The target, an outer membrane lipoprotein-sorting protein from the FCB group of bacteria: MRFCVSLFWLLSISSLYGQTAREIVQAADSKMRGNTSQAQITIQTIRATWSREMTVKTWMKGTDLALILLQSPAKDKGIVYLKRKKEVWNWMPSLEKIIKLPPSMMSQSWMGTDFTNDDLVKESSVVNDYDHSIVGDTIIDDRNCYIIQMLPKPEAAVVWGKLLVCIDKKDFLELHTRFYDEDGSLVNTMNASDIKTMDGRLIPTRFEMIPAGKPNQKTVMVYKAVMFNRPLDDAFFTTEKMKILND

The starting design, a 63-residue helical minibinder: MTEEQKELEAEFKKVLKLLKKEYEASGGKDSSEAKNLIAKAYHYFPHEGLDISEYKDEIESYR

Structure prediction before any mutation:
Amino acid sequence: MRFCVSLFWLLSISSLYGQTAREIVQAADSKMRGNTSQAQITIQTIRATWSREMTVKTWMKGTDLALILLQSPAKDKGIVYLKRKKEVWNWMPSLEKIIKLPPSMMSQSWMGTDFTNDDLVKESSVVNDYDHSIVGDTIIDDRNCYIIQMLPKPEAAVVWGKLLVCIDKKDFLELHTRFYDEDGSLVNTMNASDIKTMDGRLIPTRFEMIPAGKPNQKTVMVYKAVMFNRPLDDAFFTTEKMKILND
Amino acid sequence: MTEEQKELEAEFKKVLKLLKKEYEASGGKDSSEAKNLIAKAYHYFPHEGLDISEYKDEIESYR
Repeated sequence: MRFCVSLFWLLSISSLYGQTAREIVQAADSKMRGNTSQAQITIQTIRATWSREMTVKTWMKGTDLALILLQSPAKDKGIVYLKRKKEVWNWMPSLEKIIKLPPSMMSQSWMGTDFTNDDLVKESSVVNDYDHSIVGDTIIDDRNCYIIQMLPKPEAAVVWGKLLVCIDKKDFLELHTRFYDEDGSLVNTMNASDIKTMDGRLIPTRFEMIPAGKPNQKTVMVYKAVMFNRPLDDAFFTTEKMKILND
Repeated sequence: MTEEQKELEAEFKKVLKLLKKEYEASGGKDSSEAKNLIAKAYHYFPHEGLDISEYKDEIESYR
């Protein structure tokens, strides 16, 4: 009798060493994040009859601090976005004015792209604001992937009703994401590609955000350079820094 | 109006809807959220080249 009870306990311990859906999502999120990161990114907004390109430099520390500086085109040079925890500010040099973005603006398009303000500053947490479950597997670019469903927690201030995320089982790369609204309609698809070693980490460097039902429309984000884990002081991430970041 | 300007106007109208919602929720009282939405409406959209002059009376009605 005592050994049968111990056997059931050992089976429970064995299941504890398996990866949960949440742990898989956390591993993928950590790949792109580090403790700190700095990146040079190009962003191409593509429409049926026009396109434009922006370049940005980003600084991120943990999950709470981010600065994003627009470097081109010339009309946008010096525009800055700051995240501090759940708060987001925008510096517009032409007006010499800092605007705090209300929470209602987080779901709005960032700078006319197919990304939202929340997508850009990572205001919501894919780990903390969702419940995760493994719902299947697939193959993307010869990589075996988990398919993970993410449902927002009731208290979470997130814009999506559901996410489906494909994360490769070997390297924990997020390769494909489907974004559904609260009515269950597909809104956006994101595809990741151009997997490279950048500053010692294997990451995707190209991201395409594609709105559903709009065949000639997408936004392409490309990481041109990235550094992880260089020292960044919390004092760097202030409204005062926003005004001088382009200097 | 170009297609780019039509898309920009659609985004502007979403901001107007948020401003109206904030005005109604505040009971017609000035709020920091309304001030920030008004600032965004007058700054970002003209910066992107949208003529918002026909909407000025509506924006001011939500102060």

The site centred on a largely nonpolar patch formed by target M92, L95, I99, P102 and M105, with charged residues including R52, K75 and D76 at one edge. The binder's second helix lay across this patch, running from E33 beside target P102 to H47 and E48 at the charged edge. Its first helix reached from the target loop bearing R47 and W50 to target S104 and Q108. All structures and binding outcomes described here were predicted by computation, and none was measured.

The first variant made the swap E3L near the start of helix 1, and it was predicted to bind far more weakly than the starting design. The glutamate had only grazed target T49 and W50, yet with leucine there the binder could not be placed reliably. Such faint contacts did not explain so large a loss, and E3 stayed.

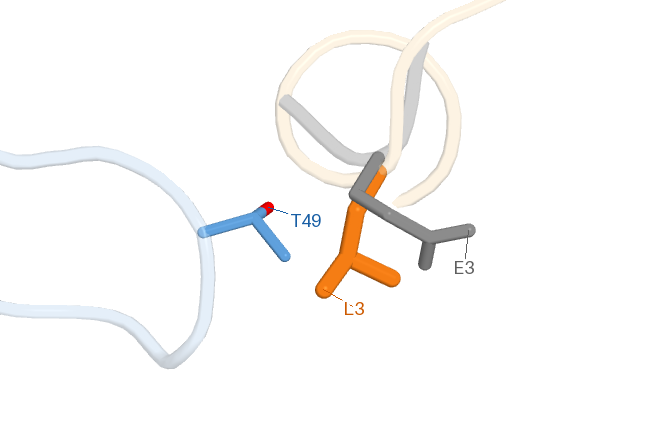
E3L beside target T49, with the variant laid onto the earlier design's pose, the old side chain in gray, the new one in orange and the target in blue. The close-ups each come from a single predicted structure, whose polar contacts are dashed; the text counts only contacts that most of the models share.

K14R, further along helix 1, left predicted binding essentially unchanged. The lysine had rested against target Q108, whereas the arginine only brushed it. Both side chains are long and positively charged, and the looser contact apparently mattered little. The starting design remained the best design so far.

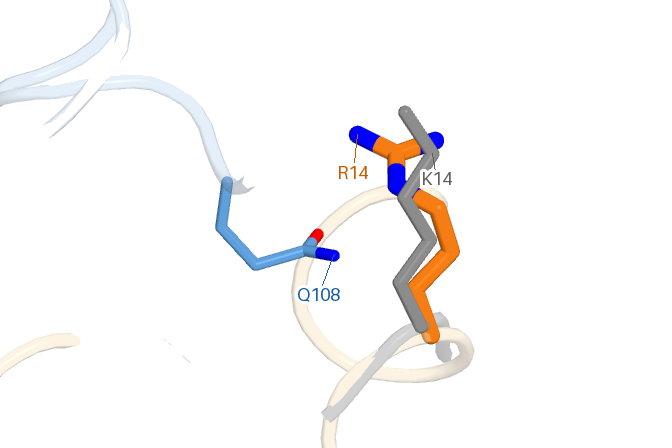
K14R with target Q108.

The swap N36D in helix 2 was predicted to boost binding. The asparagine had hydrogen-bonded to the backbone of target K100 and lain against K100 and P102. Aspartate is nearly the same shape but lacks the amide hydrogens, and it kept only the P102 contact. Elsewhere, binder E7 gained contact with target W50, and binder H43 with target K97 and I99. A small shift in seating, or a negative charge near the target's lysines, may have outweighed the lost hydrogen bond. This variant became the best design so far.

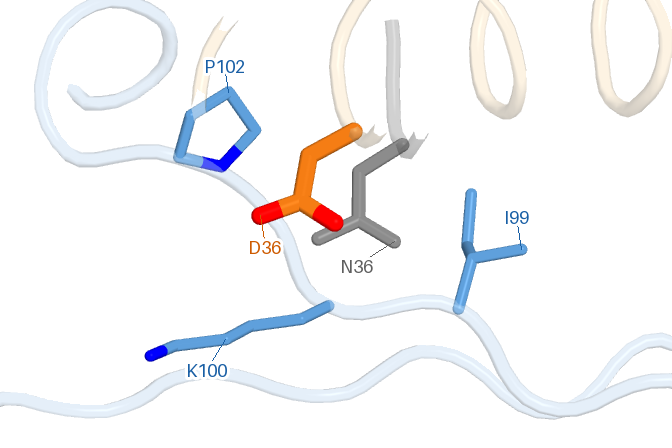
N36D with target I99, K100 and P102.

On that background, K14R in helix 1, A39E in helix 2 and Y62F in helix 3 together gave a predicted loss. Binder A39 had sat against target I99, and the glutamate instead formed a salt bridge with target K97. Position 14 still only skimmed target Q108, position 62 had no lasting contact either way, and binder E7 lost its contact with target W50. No single swap could be blamed, but the new salt bridge was not enough to improve the design, perhaps because exposed ion pairs compete with water. None of the three was kept.

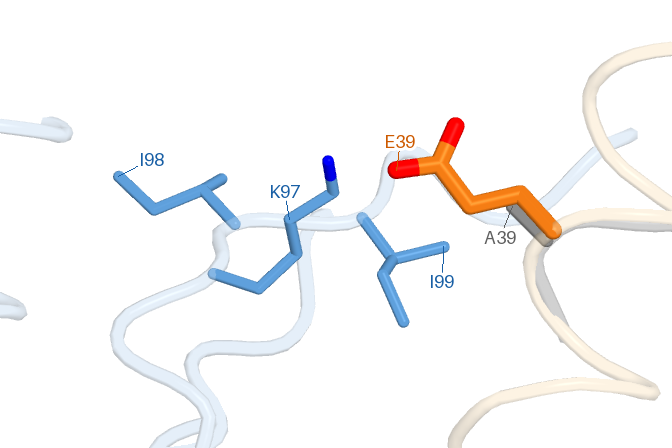
A39E with target K97, I98 and I99.

With H43F in helix 2, the modelled interaction got much weaker. The histidine had nestled among target L95, K97 and I99, while the phenylalanine variant had no dependable binding arrangement. Those neighbours offer plenty of nonpolar surface, but phenylalanine is larger than histidine and has no ring nitrogens for hydrogen bonding. The spot probably suited a compact, partly polar ring, and H43 was retained.

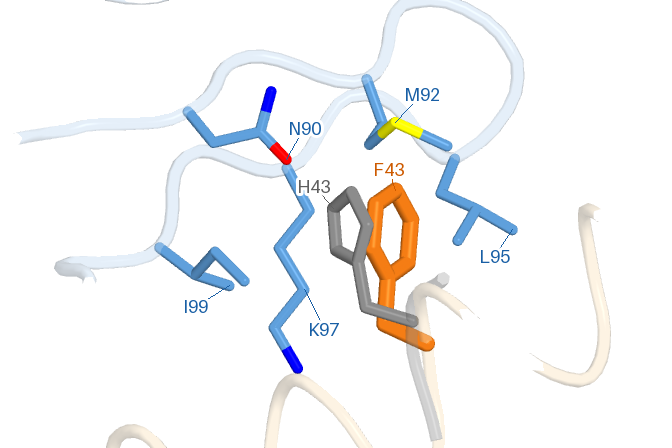
H43F laid onto the earlier design's pose, with target N90, M92, L95, K97 and I99.

Back in helix 1, L18H was predicted to diminish binding sharply. The leucine had leaned on target S104 and Q108, and with histidine the binder's position became uncertain. Although both target residues are polar, leucine can fit against their carbon atoms without needing a hydrogen-bond partner, which a flat, polar ring may have been unable to do. The swap was dropped.

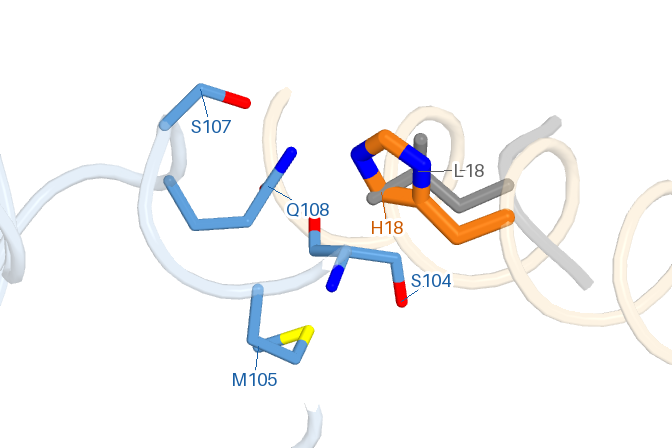
L18H with target S104, M105, S107 and Q108.

H47N, near the end of helix 2, brought a large predicted loss. The histidine had done two jobs, hydrogen-bonding to target D76 while its ring lay against target I79 and M92. No convincing complex emerged with asparagine. Its amide can also make hydrogen bonds, but it was plausibly too small to reach the aspartate and cover the nonpolar residues as well. H47 stayed in place.

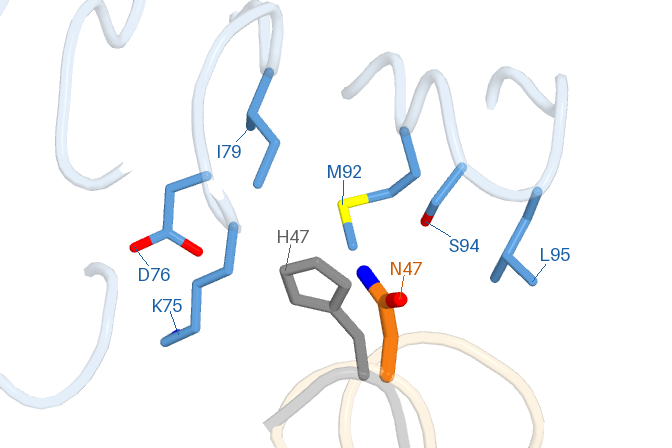
H47N laid onto the earlier design's pose, with nearby target residues including D76, I79 and M92.

A variant combining E33D, K35E and L37F, all in helix 2, was predicted to bind much more weakly. Binder E33 had rested on target P102 and hydrogen-bonded to target S104, binder L37 had covered target P102 and M105, and binder K35 had made no persistent contact. Afterwards, the binder had no well-defined placement. The shorter acid at 33, the reversed charge at 35 or the bulkier ring at 37 could each have contributed, and all three were discarded.

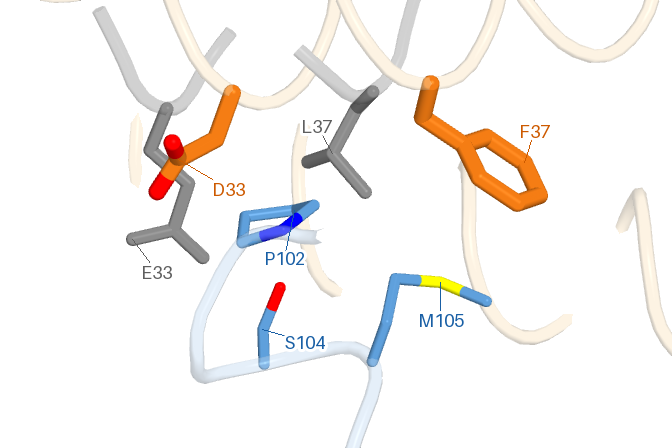
E33D and L37F laid onto the earlier design's pose, with target P102, S104 and M105.

The single swap L37E made the modelled interaction far weaker. Leucine had offered a hydrocarbon surface to the ring of target P102 and the side chain of target M105, whereas the glutamate variant gave no trustworthy fit. Burying a carboxylate there would strip away its water without supplying a partner for the charge, a likely reason for the loss. The best design so far still carried N36D alone.

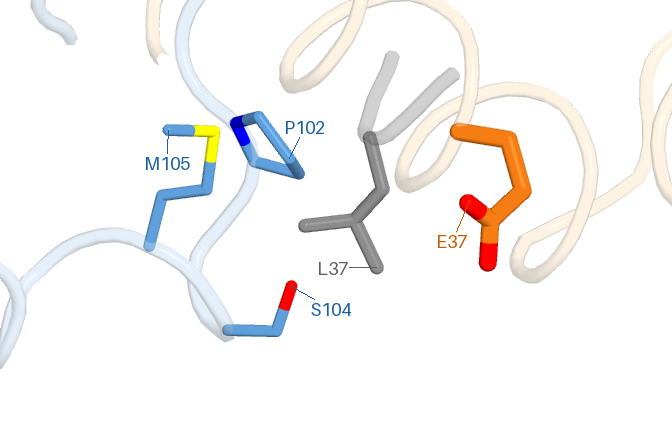
L37E with target P102, S104 and M105.

K40Y, in the middle of helix 2, produced a predicted gain. In the best design so far, the lysine had lain along target I99 and M105. Tyrosine kept those contacts and also reached target L101, although binder E7 lost its contact with target W50. A broad aromatic ring probably covered this nonpolar stretch better than a flexible chain with a charged tip. K40Y was carried forward alongside N36D.

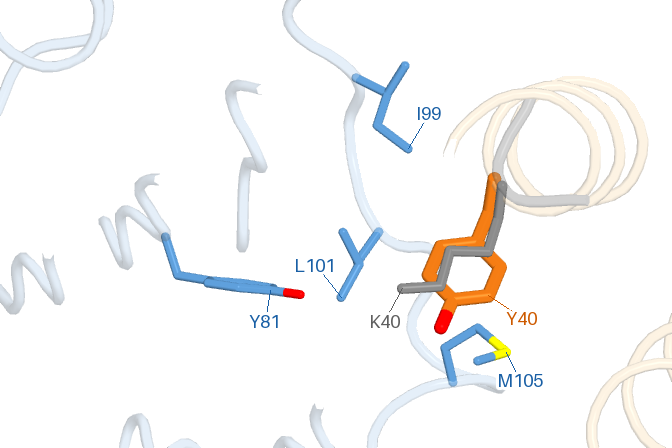
K40Y with target Y81, I99, L101 and M105.

The helix 1 swaps E3Y, K14S and L18N were together predicted to diminish binding greatly. Several contacts appeared: binder Y3 settled on target T49, binder S14 hydrogen-bonded to target Q108, and binder E11 hydrogen-bonded to target S109. However, binder N18 only grazed target S104 and Q108, where leucine had fitted closely, and binder Y44 lost its hydrogen bond to the backbone of target G112. The new contacts seemed a poor exchange for the old ones, though each swap's share was unclear. The variant was set aside.

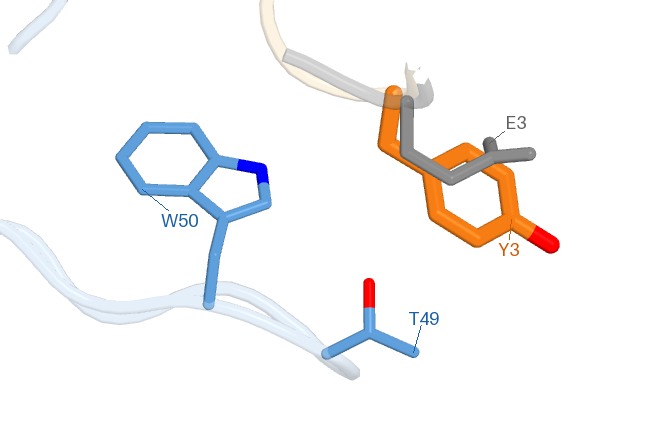
E3Y with target T49 and W50.

With L37V in helix 2, the binder was predicted to bind more weakly. Valine kept the contact with target P102 but no longer reached target M105. It is nonpolar like leucine, but is one carbon shorter and less at home in a helix. Taken with the larger loss from L37E, this suggested that the position needed reach as well as nonpolar character, and leucine was kept.

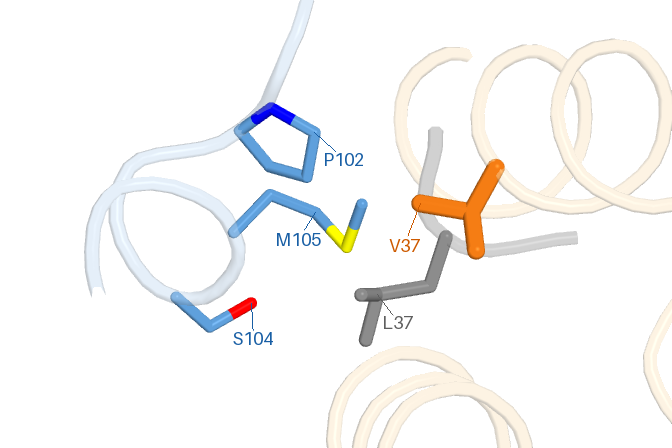
L37V with target P102, S104 and M105.

Combining E11K and L18Y in helix 1 with L37F in helix 2 led to a steep predicted loss. Binder E11 had been at the fringe of target Q108 and S109, while the two leucines had fitted against target P102, S104, M105 and Q108 between them. The variant could not be seated with any certainty. Aromatic rings may have been too bulky for the leucines' places, but neither was tested alone, and the charge reversal at 11 could also have mattered. The best design so far was unchanged.

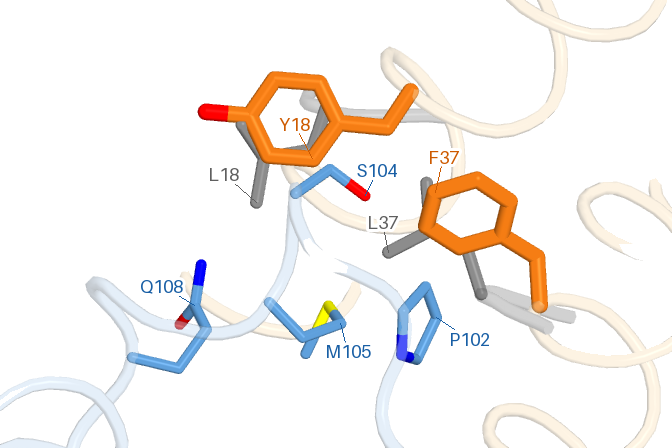
L37F and L18Y with target P102, S104, M105 and Q108.

With E11Q in helix 1, A41L in helix 2 and I52L in the following loop, the modelled interaction got stronger. Position 11 moved from brushing target Q108 and S109 to brushing target S109 and G112, and positions 41 and 52 had no sustained contact with the target before or after. The contacts therefore did not explain the gain. Removing a charge or improving the binder's internal packing might have helped, but the effects could not be separated. All three swaps joined N36D and K40Y.

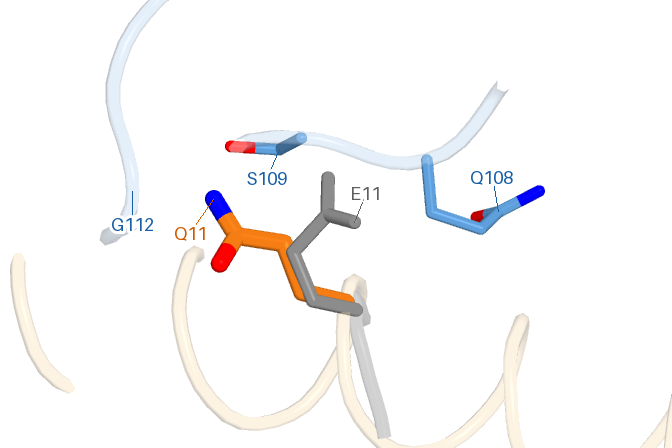
E11Q with target Q108, S109 and G112.

E3R, in helix 1 of this updated design, was predicted to diminish binding. The arginine lay against target T49, where the glutamate had only skirted T49 and W50, so closer contact brought no benefit. Every variant that replaced E3 had fared worse. One possible reason was the missing negative charge, which tends to stabilize the first turn of a helix. The glutamate was retained.

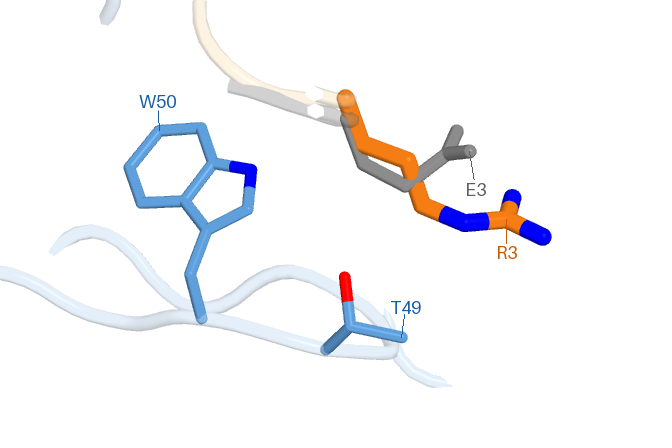
E3R with target T49 and W50.

K14R in helix 1, combined with A39Q and Y42F in helix 2, made no appreciable difference to predicted binding. Binder Q39 rested on target I99, which the alanine by then only grazed. Binder F42 lacked the tyrosine's faint contact with target L95, and position 14 stayed at the margin of target Q108. These positions seemed tolerant of such swaps, although opposing effects could have cancelled. The variant was not adopted.

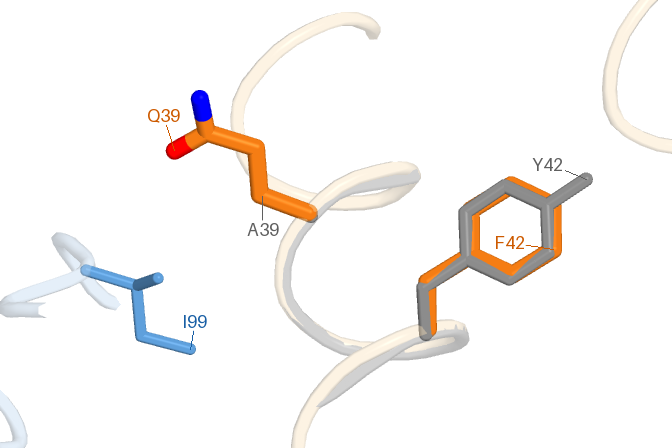
A39Q and Y42F with target I99.

The E33Y variant, altered near the start of helix 2, was predicted to bind far more weakly. The glutamate had lain against target P102 while hydrogen-bonding to target S104, and with tyrosine no reliable bound arrangement was found. Aromatic rings often stack well on proline, but this spot may have depended on a slim, flexible side chain ending in a hydrogen-bond acceptor. E33 was kept.

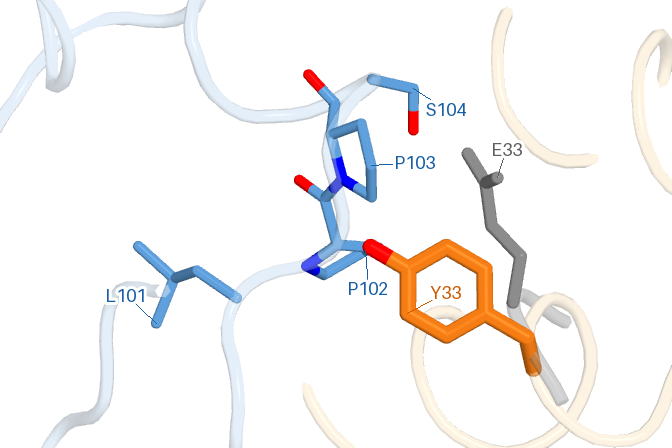
E33Y laid onto the earlier design's pose, with target L101, P102, P103 and S104.

The best design overall carried E11Q, N36D, K40Y, A41L and I52L. It was predicted to bind far more tightly than the starting design, and its interface was modelled with confidence.

Its sequence: MTEEQKELEAQFKKVLKLLKKEYEASGGKDSSEAKDLIAYLYHYFPHEGLDLSEYKDEIESYR

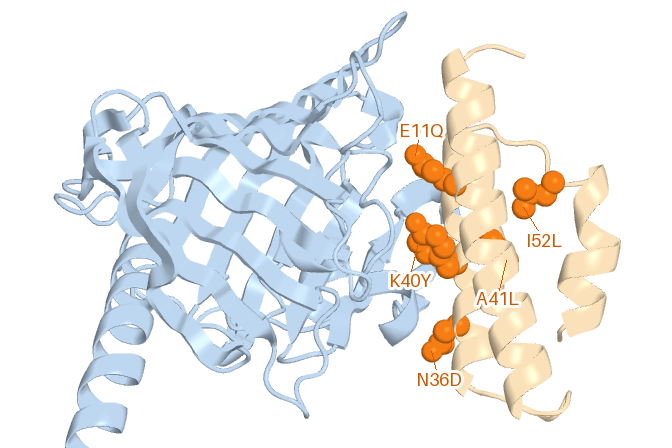
The whole final complex, with the target in pale blue, the binder in pale orange and the side chains that differ from the start as orange spheres.

Against this target, the predictions favored a second helix that covered the nonpolar patch with well-sized side chains. That meant leucine at binder position 37, long enough to span target P102 and M105, and tyrosine at 40 across target I99, L101 and M105. Around them, the favored residues combined close contact with a hydrogen bond. Binder E33 lay on target P102 and bonded to S104, binder H43 sat among target M92, L95, K97 and I99 and bonded to N90, and binder H47 lay on target I79 and M92 and bonded to D76. Aspartate was preferred to asparagine at binder position 36.

On helix 1, the predictions favored leucine at 18 and glutamate at 3, despite the latter's scant contact. Binder Q11, L41 and L52 were supported only as a set. Other interface residues were never varied, so their preferences remained untested: binder E4 on target W50, binder V15 on target M105, binder Y44 at target M111 and G112, and the salt bridges from binder E7 to target R47 and from binder E48 to target R52 and K75.

The swaps to avoid, by these predictions, were a charged or shorter side chain at binder position 37, a polar one at 18, phenylalanine at 43, asparagine at 47, tyrosine at 33 and replacement of the acid at 3. Aromatic bulk at 18 and 37 was also suspect, though tyrosine and phenylalanine appeared there only in combinations. Variants that added salt bridges or hydrogen bonds at the rim did not come out ahead, and the predictions instead favored fuller coverage of the central patch with both histidines left in place.